Interface recognition by a nanobody designed against an Actinomycetes ester cyclase

The starting design is a nanobody (VHH) modelled against helices and neighbouring loops of an ester cyclase from Actinomycetes, which it meets with both its CDR loops and its framework.

Target sequence: MKDLVVQMISLLSDLVCTIDVGPLVDGDHVVVRWVATGHYGGGMPGAGAPVGREMTFHGTGILRIANDRVIEYWLNADTLDLMTQLPVGAG

Starting nanobody: QVQLQESGGGLVQAGGSLRLSCAASGSDVYNYPIGWYRQAPGKEREFVAGIEPDGSTLYADSVKGRFTISRDNDTVYLQMNSLKPEDTAVYYCAALTLSREKEYEMRFYWGQGTQVTVSS

Backbone model:
């Protein structure tokens, strides 16, 4: 799942990420529910979305913090957000 | 690397039912989300329903309550009940994959489509 999120981010330009829920803190772990918005840069094989389509997708991150740094992280995204936005053509 | 084959389309009267199947083959395809899309003449392709490997589902508003997506191993089904003439379209299944062999290249694979025609 982390790899999918990284690849999705790499396809977007002008990415803006906001926190929808959290941050929730327990010890050295931080949990956030985030929303990312950007514009599709094109180039994904099999996708139908036009270059420049504004896309929004949601996810959850768990971050482990040490010395004010993220030292470990886990990412999940709602992959159905991708299914509704990437394979369909000009809206 | 991934092959998708739809079946189950046909002609049905309004109010009737059809069950579409999408048989998926290839490495790890059942670990990725699969969706159904449709394209009516003169319209753009639209999302119908999708299912994640964990069983989570999403439906377009136009089909909620009438269509049910489900998965059994390598096969994804779309049960279409209470069909309307506006459901007439070519239905496609697609899989979102992440290839590990190509340095995590993300792509959609598409089936060839199956025609659904709902007569009034």
């Amino acid at each position: 799942m982390k790899d999918l999120v990284v690849q999705m981010i790499s396809l977007l330009s002008d990415l803006v990420c906001t926190i929808d829920v959290g941050p929730l803190v327990d010890g050295d772990h931080v949990v956030v529910r985030w929303v990312a918005t950007g514009h599709y840069g094109g180039g994904m094989p099999g996708a139908g979305a036009p270059v420049g389509r504004e896309m929004t997708f949601h996810g959850t991150g768990i971050l482990r913090i040490a010395n004010d740094r993220v030292i470990e992280y886990w990412l999940n995204a709602d992959t159905l957000d991708l299914m509704t936005q990437l394979p369909v053509g000009a809206g | 690397q991934v092959q998708l084959q739809e079946s189950g389309g046909g002609l049905v009267q309004a109010g009737g039912s059809l069950r579409l199947s999408c048989a998926a083959s290839g490495s790890d395809v059942y670990n990725y989300p699969i969706g159904w899309y449709r394209q009516a003449p003169g319209k753009e392709r639209e999302f119908v329903a999708g299912i994640e490997p964990d069983g989570s589902t999403l439906y377009a508003d136009s089909v909620k309550g009438r269509f049910t997506i489900s998965r059994d191993n390598d096969t994804v089904y779309l049960q279409m009940n209470s069909l309307k003439p506006e459901d007439t379209a070519v239905y496609y299944c697609a899989a979102l994959t992440l290839s590990r062999e190509k340095e995590y290249e993300m792509r959609f694979y598409w089936g060839q489509g199956t025609q659904v025609t709902v007569s009034s």

Residues are numbered sequentially along each chain, without an antibody numbering scheme. Binder residues P33, Y37, F47, L96 and F108 surround M83, on a target helix. Nearby, binder E52 hydrogen-bonds to target T79 and L80, and binder L58 rests against that leucine. F108 and W110 of the binder meet the target loops around P45 and P87, while L98, Y104 and M106 in CDR3 lie along the target's N-terminal helix.

All structures and outcomes described here are computed, and none has been confirmed by experiment. Each trial is compared with the baseline, the best design up to that point.

For the P33I variant, the predicted binding affinity declines. The original CDR1 proline lies against target M83. Isoleucine is also nonpolar, so proline's compact shape or backbone restraint may be what matters, but the variant has no reliable pose in which to check this. The starting design remains the baseline.

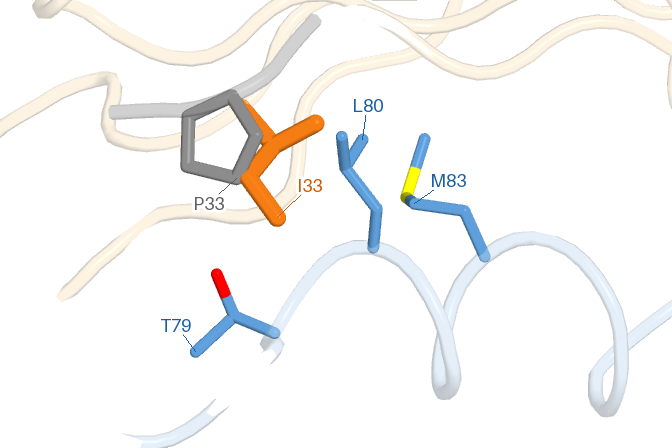
P33I is shown near target T79, L80 and M83, with the old side chain in gray, the new one in orange and target residues in blue. Throughout, dashed lines are the polar contacts of just the one model drawn; the text goes by what most predictions agree on, which may be fewer bonds.

The next trial assesses T97V, whose predicted binding is stronger than that of the baseline. This CDR3 mutation replaces a hydroxyl with a methyl group, and neither residue keeps a steady contact with the target. Elsewhere, binder E44 and R45 gain contacts with target G89, the latter through a hydrogen bond between backbones. Binder E52 loses its bonds to the backbone of target T79 and L80, and binder L98 leaves target D3. The benefit is probably indirect, perhaps a change in how the nanobody settles. T97V is carried forward.

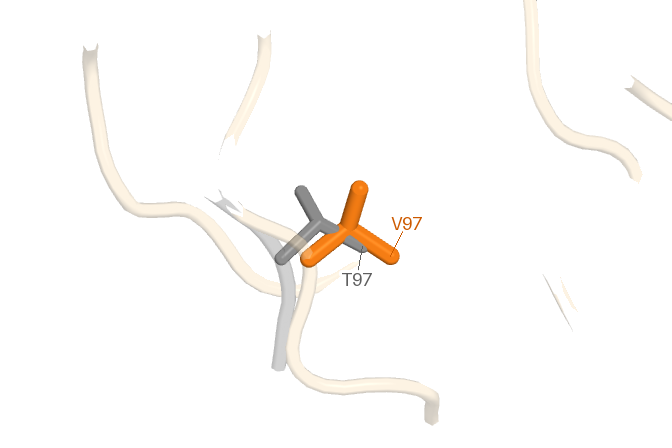
T97V is shown with no target residue close enough to be drawn.

With D54F+S56T+L98P, the binder is expected to bind more tightly. In CDR2, position 54 stays clear of the target, and T56 comes just within reach of target L80. In CDR3, proline gives up leucine's marginal contact with target Q7. Binder P33, E105 and F108 gain contacts with target T79, P45 and A47, respectively, while binder L96 and M106 lose some packing. Proline may restrain CDR3 in a useful shape, but its effect cannot be separated from the others. All three mutations enter the baseline.

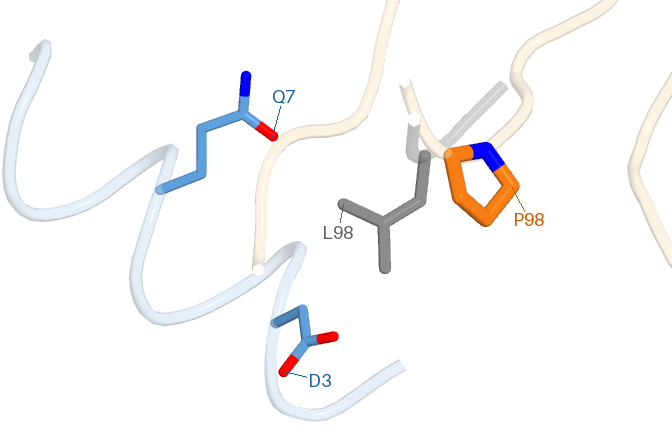
L98P is shown with target D3 and Q7.

For N31D+R100E+M106H, the computed affinity improves. Binder positions 31 and 100 have no lasting target contact before or after. H106, like the methionine it replaces, lies against target L4 and hydrogen-bonds through its backbone to target Q7. Binder E52 regains its bond to the backbone of target T79. That bond or the added negative charge may help, though the contacts at the mutated sites do not explain the gain. This variant becomes the baseline.

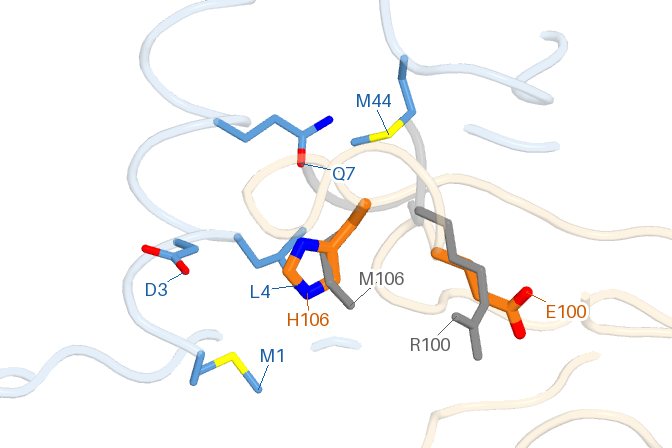
M106H and R100E are shown with target M1, D3, L4, Q7 and M44.

The variant assessed next is P33G+L58I+F108N, and its modelled binding is far weaker than the baseline's. No dependable pose emerges. In the baseline, binder F108 nestles among target M44, G46, A47, M83, L86 and P87, a largely nonpolar site that small, polar asparagine would probably fill poorly. Glycine also removes the proline ring from target T79 and M83, and isoleucine changes the branching beside target L80, so the loss may have several sources.

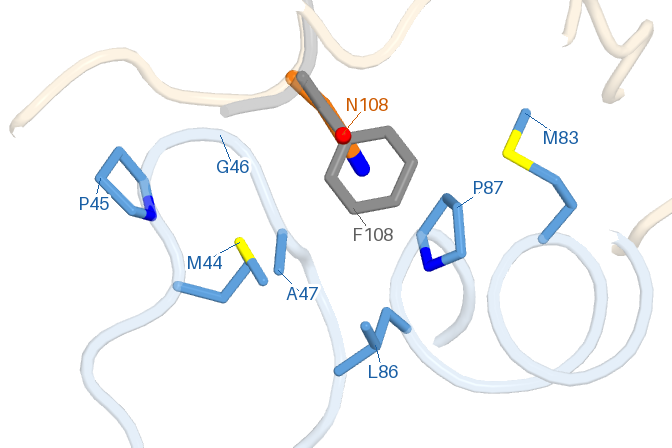
F108N is shown near target M44, P45, M83, L86 and P87, with the variant laid onto the baseline pose.

With L58M+A94Y+Y104R, the nanobody is expected to bind much less tightly. Locally, contact increases: M58 reaches beyond target L80 to D81 and T84, Y94 presses on target M83 where alanine only grazed it, and R104 settles against target D3. However, binder E44 loses target G89, and binder R45 loses a hydrogen bond to the backbone of target P87. Added bulk near the helix may unseat the framework from this loop.

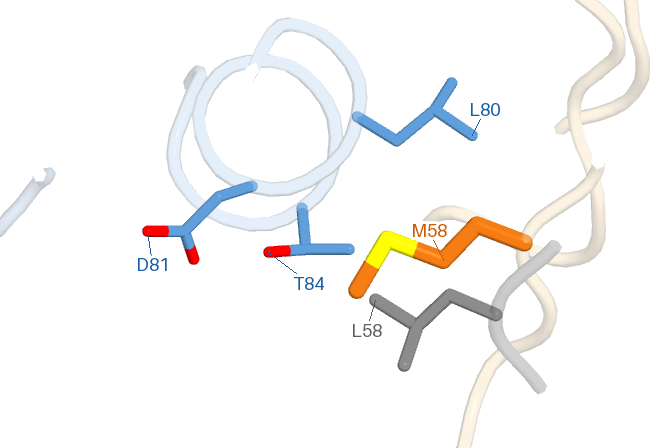
L58M is shown with target L80, D81 and T84.

For the P33L+L58F+L96I variant, predicted affinity falls sharply. Binder positions 33 and 96 both lose target M83, and position 58 moves from target L80 to T79. Binder E52 loses its bonds to the target backbone, and a new salt bridge from binder E44 to target R53 does not compensate. All three replacements are hydrophobic, which suggests that this surface requires a particular shape as well as nonpolar character.

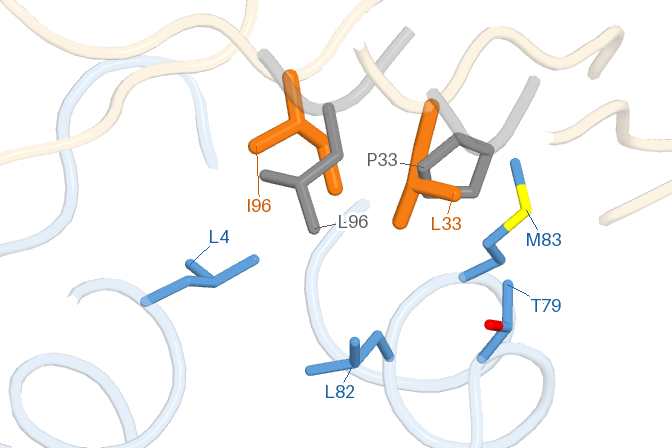
P33L and L96I are shown with target L4, T79, L82 and M83.

In the trial of E52W+E105L+F108L, computed binding is far weaker than that of the baseline. The variant cannot be placed on the target with confidence. Tryptophan removes the carboxylate that accepts hydrogen bonds at target T79 and L80, position 105 changes beside target P45, and leucine replaces the broad aromatic ring between the target loops. Two separate anchors may therefore be disturbed at once.

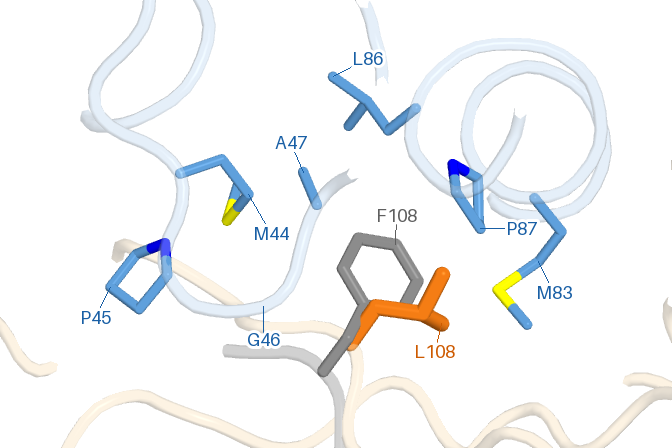
F108L is shown near target M44, P45, M83, L86 and P87, with the variant superimposed on the baseline pose.

With E105T+R107K+F108L, the binder is expected to hold the target much more loosely. Again there is no reliable pose, although binder E52 is retained. All three original residues touch target P45, F108 through a hydrogen bond between backbones. Leucine could in principle keep that bond, so lost ring packing is a plausible cause, but the neighbouring mutations may contribute.

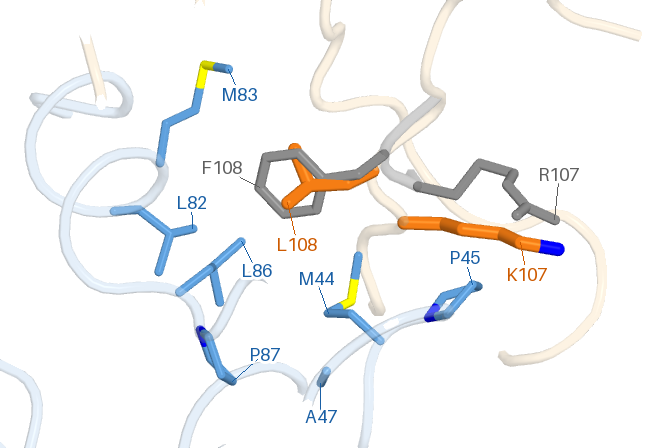
F108L and R107K are shown with target M44, P45, A47, L82, M83, L86 and P87.

For P33N, the modelled affinity declines. Asparagine keeps the contact with target T79 but loses M83. Binder L96 also parts from that methionine, and binder E52 loses its bond to the backbone of target L80. Since isoleucine also fares worse here, polarity alone is an unlikely explanation. Proline seems to supply a close fit that helps position its neighbours.

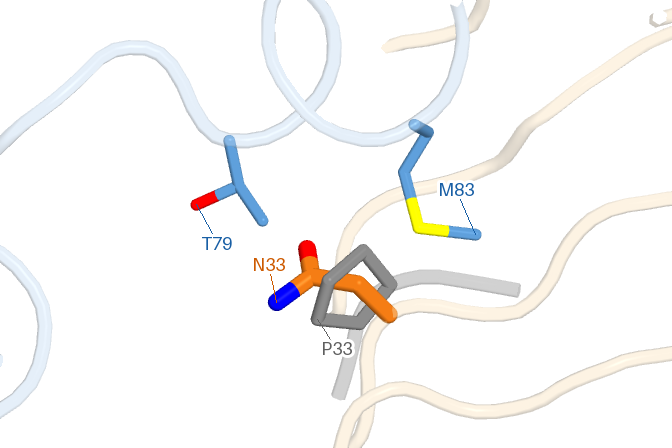
P33N is shown with target T79 and M83.

The next trial concerns P33V+G50L+E52Y, whose predicted binding is much weaker than the baseline's. V33 preserves the contacts with target T79 and M83, and L50 reaches target M83 where glycine only skimmed target L80. Y52 still bonds to the backbone of target L80, but lacks glutamate's packing there and its bonds to target T79. The reduced hydrogen bonding, crowding by the new leucine, or loss of proline's rigidity could each play a part.

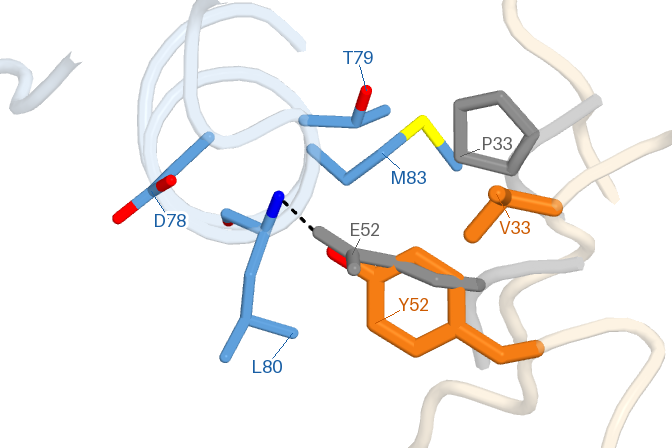
E52Y and P33V are shown with target D78, T79, L80 and M83.

With L58D+Y104F+R107L, much looser binding is expected. Aspartate only brushes target L80 and T84, putting a charge where leucine made a nonpolar contact. CDR3 also rearranges: F104 meets target L11, and position 107 moves from target P45 to M44. Binder E105 loses target P45, and binder H106 loses target L4 and Q7. New contacts from binder L96, P98 and S99 apparently fail to offset these changes.

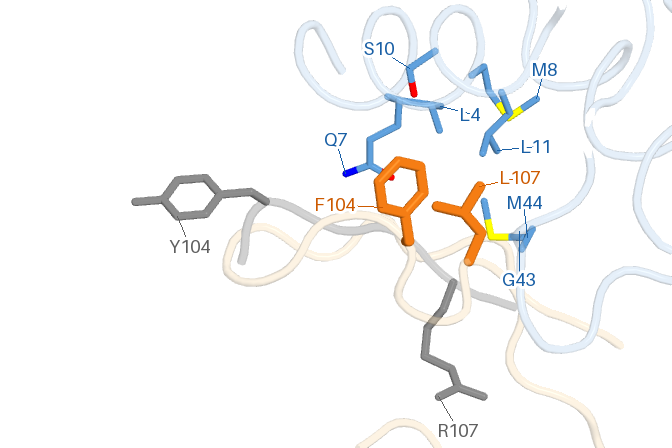
Y104F and R107L are shown near target L4, Q7, L11 and M44, with the baseline binder laid onto the new pose.

For the E52H+E105I+F108H variant, computed affinity drops steeply. No trustworthy pose is available to explain it. Histidine keeps a flat ring at binder position 108 but is smaller and more polar than phenylalanine, and at position 52 it cannot reproduce a carboxylate. Either mismatch may matter, as may the change at binder position 105 beside target P45.

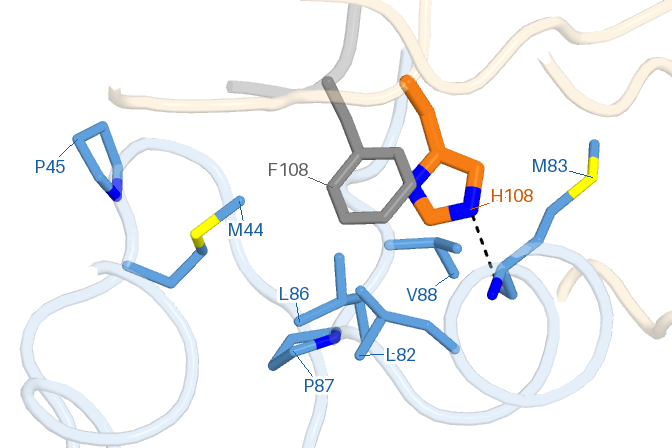
F108H is shown with target M44, P45, L82, M83, L86, P87 and V88.

When E52D+R107P+F108L is assessed, its predicted binding is far weaker than that of the baseline. The pose shifts. D52 still touches target L80 but makes none of glutamate's hydrogen bonds, suggesting that reach matters as well as charge. P107 sits against target Q7 and M8 instead of P45, and L108 retains only target M44 from the site that phenylalanine occupied. Proline may redirect CDR3 while the smaller leucine loosens its hold.

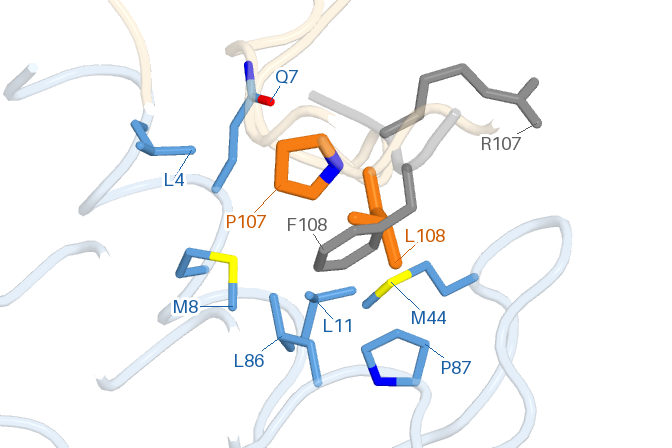
F108L and R107P are shown with target L4, Q7, M8, L11, M44, L86 and P87.

With L58A+Y104K+F108Q, the nanobody is expected to bind far less tightly. Its placement is uncertain, so only the old contacts offer clues. Alanine shortens the side chain that covers target L80, and glutamine brings a polar amide to the nonpolar site between the target loops. These seem likelier causes than the change at binder Y104, which only grazes target D3 and Q7.

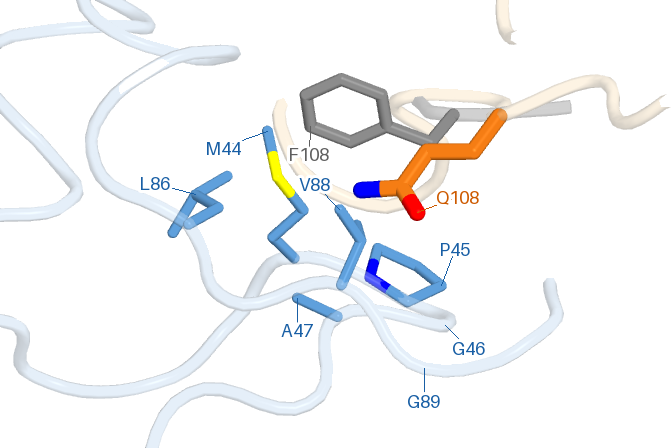
F108Q is shown with target M44, P45, G46, A47, L86, V88 and G89.

For E52Q+Y104D+F108K, the predicted affinity declines greatly, and no convincing pose is found. Lysine at binder position 108 would place a charge among nonpolar target side chains. Glutamine removes the charge from the hydrogen-bond acceptor at target T79 and L80, and aspartate could repel target D3. The trial does not distinguish among these possible costs.

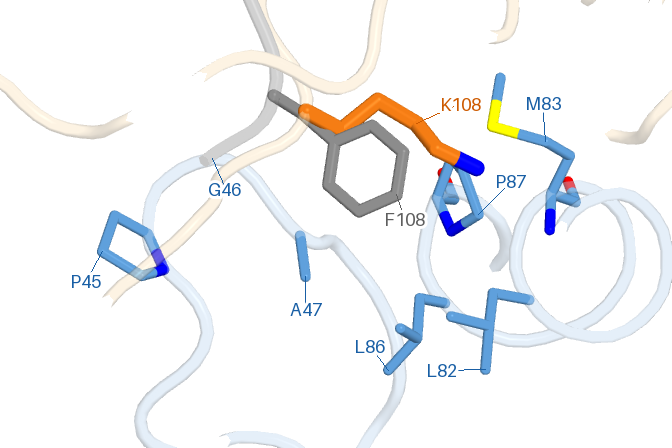
F108K is shown near target P45, G46, A47, M83, L86 and P87, with the variant laid onto the baseline pose.

The best design overall is the baseline reached in the fourth trial, N31D+D54F+S56T+T97V+L98P+R100E+M106H. It is predicted to bind far better than the starting nanobody, and its interface is modelled with confidence.

Final nanobody: QVQLQESGGGLVQAGGSLRLSCAASGSDVYDYPIGWYRQAPGKEREFVAGIEPFGTTLYADSVKGRFTISRDNDTVYLQMNSLKPEDTAVYYCAALVPSEEKEYEHRFYWGQGTQVTVSS

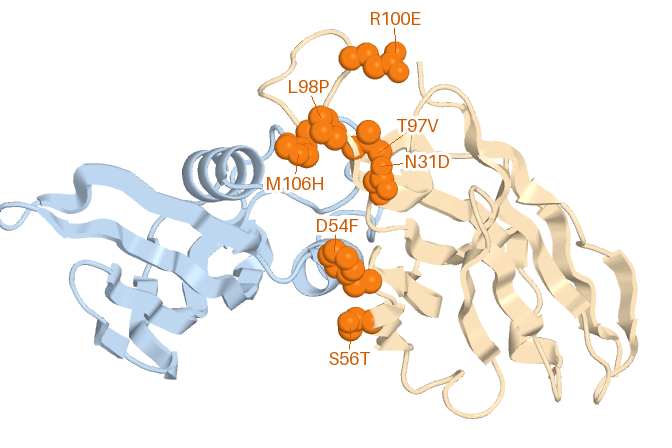
The final complex is shown with the target in pale blue, the binder in pale orange and the side chains that differ from the start as orange spheres.

The predictions favor a binder that fits closely around target M83 and fills the nonpolar site between the adjoining loops. Phenylalanine at binder position 108 occupies that site, and every variant replacing it fares far worse, though always with other mutations present. Proline is preferred at binder position 33, where single mutations support the conclusion directly. The combined trials also point to glutamate at 52, for hydrogen bonds to target T79 and L80, and leucine at 58, to cover target L80. Framework residues Y37, E44, R45, F47 and W110 extend the interface but are untested by mutation. In CDR3, L96 and H106 meet target L4, while E105 and R107 flank target P45.

The predicted gains come from mutations at the edge of this interface or outside it, most of which make little or no target contact. The models thus favor keeping the central side chains and adjusting their surroundings. They disfavor smaller, polar or charged replacements for binder F108, loss of the carboxylate or its reach at binder E52, and extra bulk around target M83, even where that bulk adds contacts.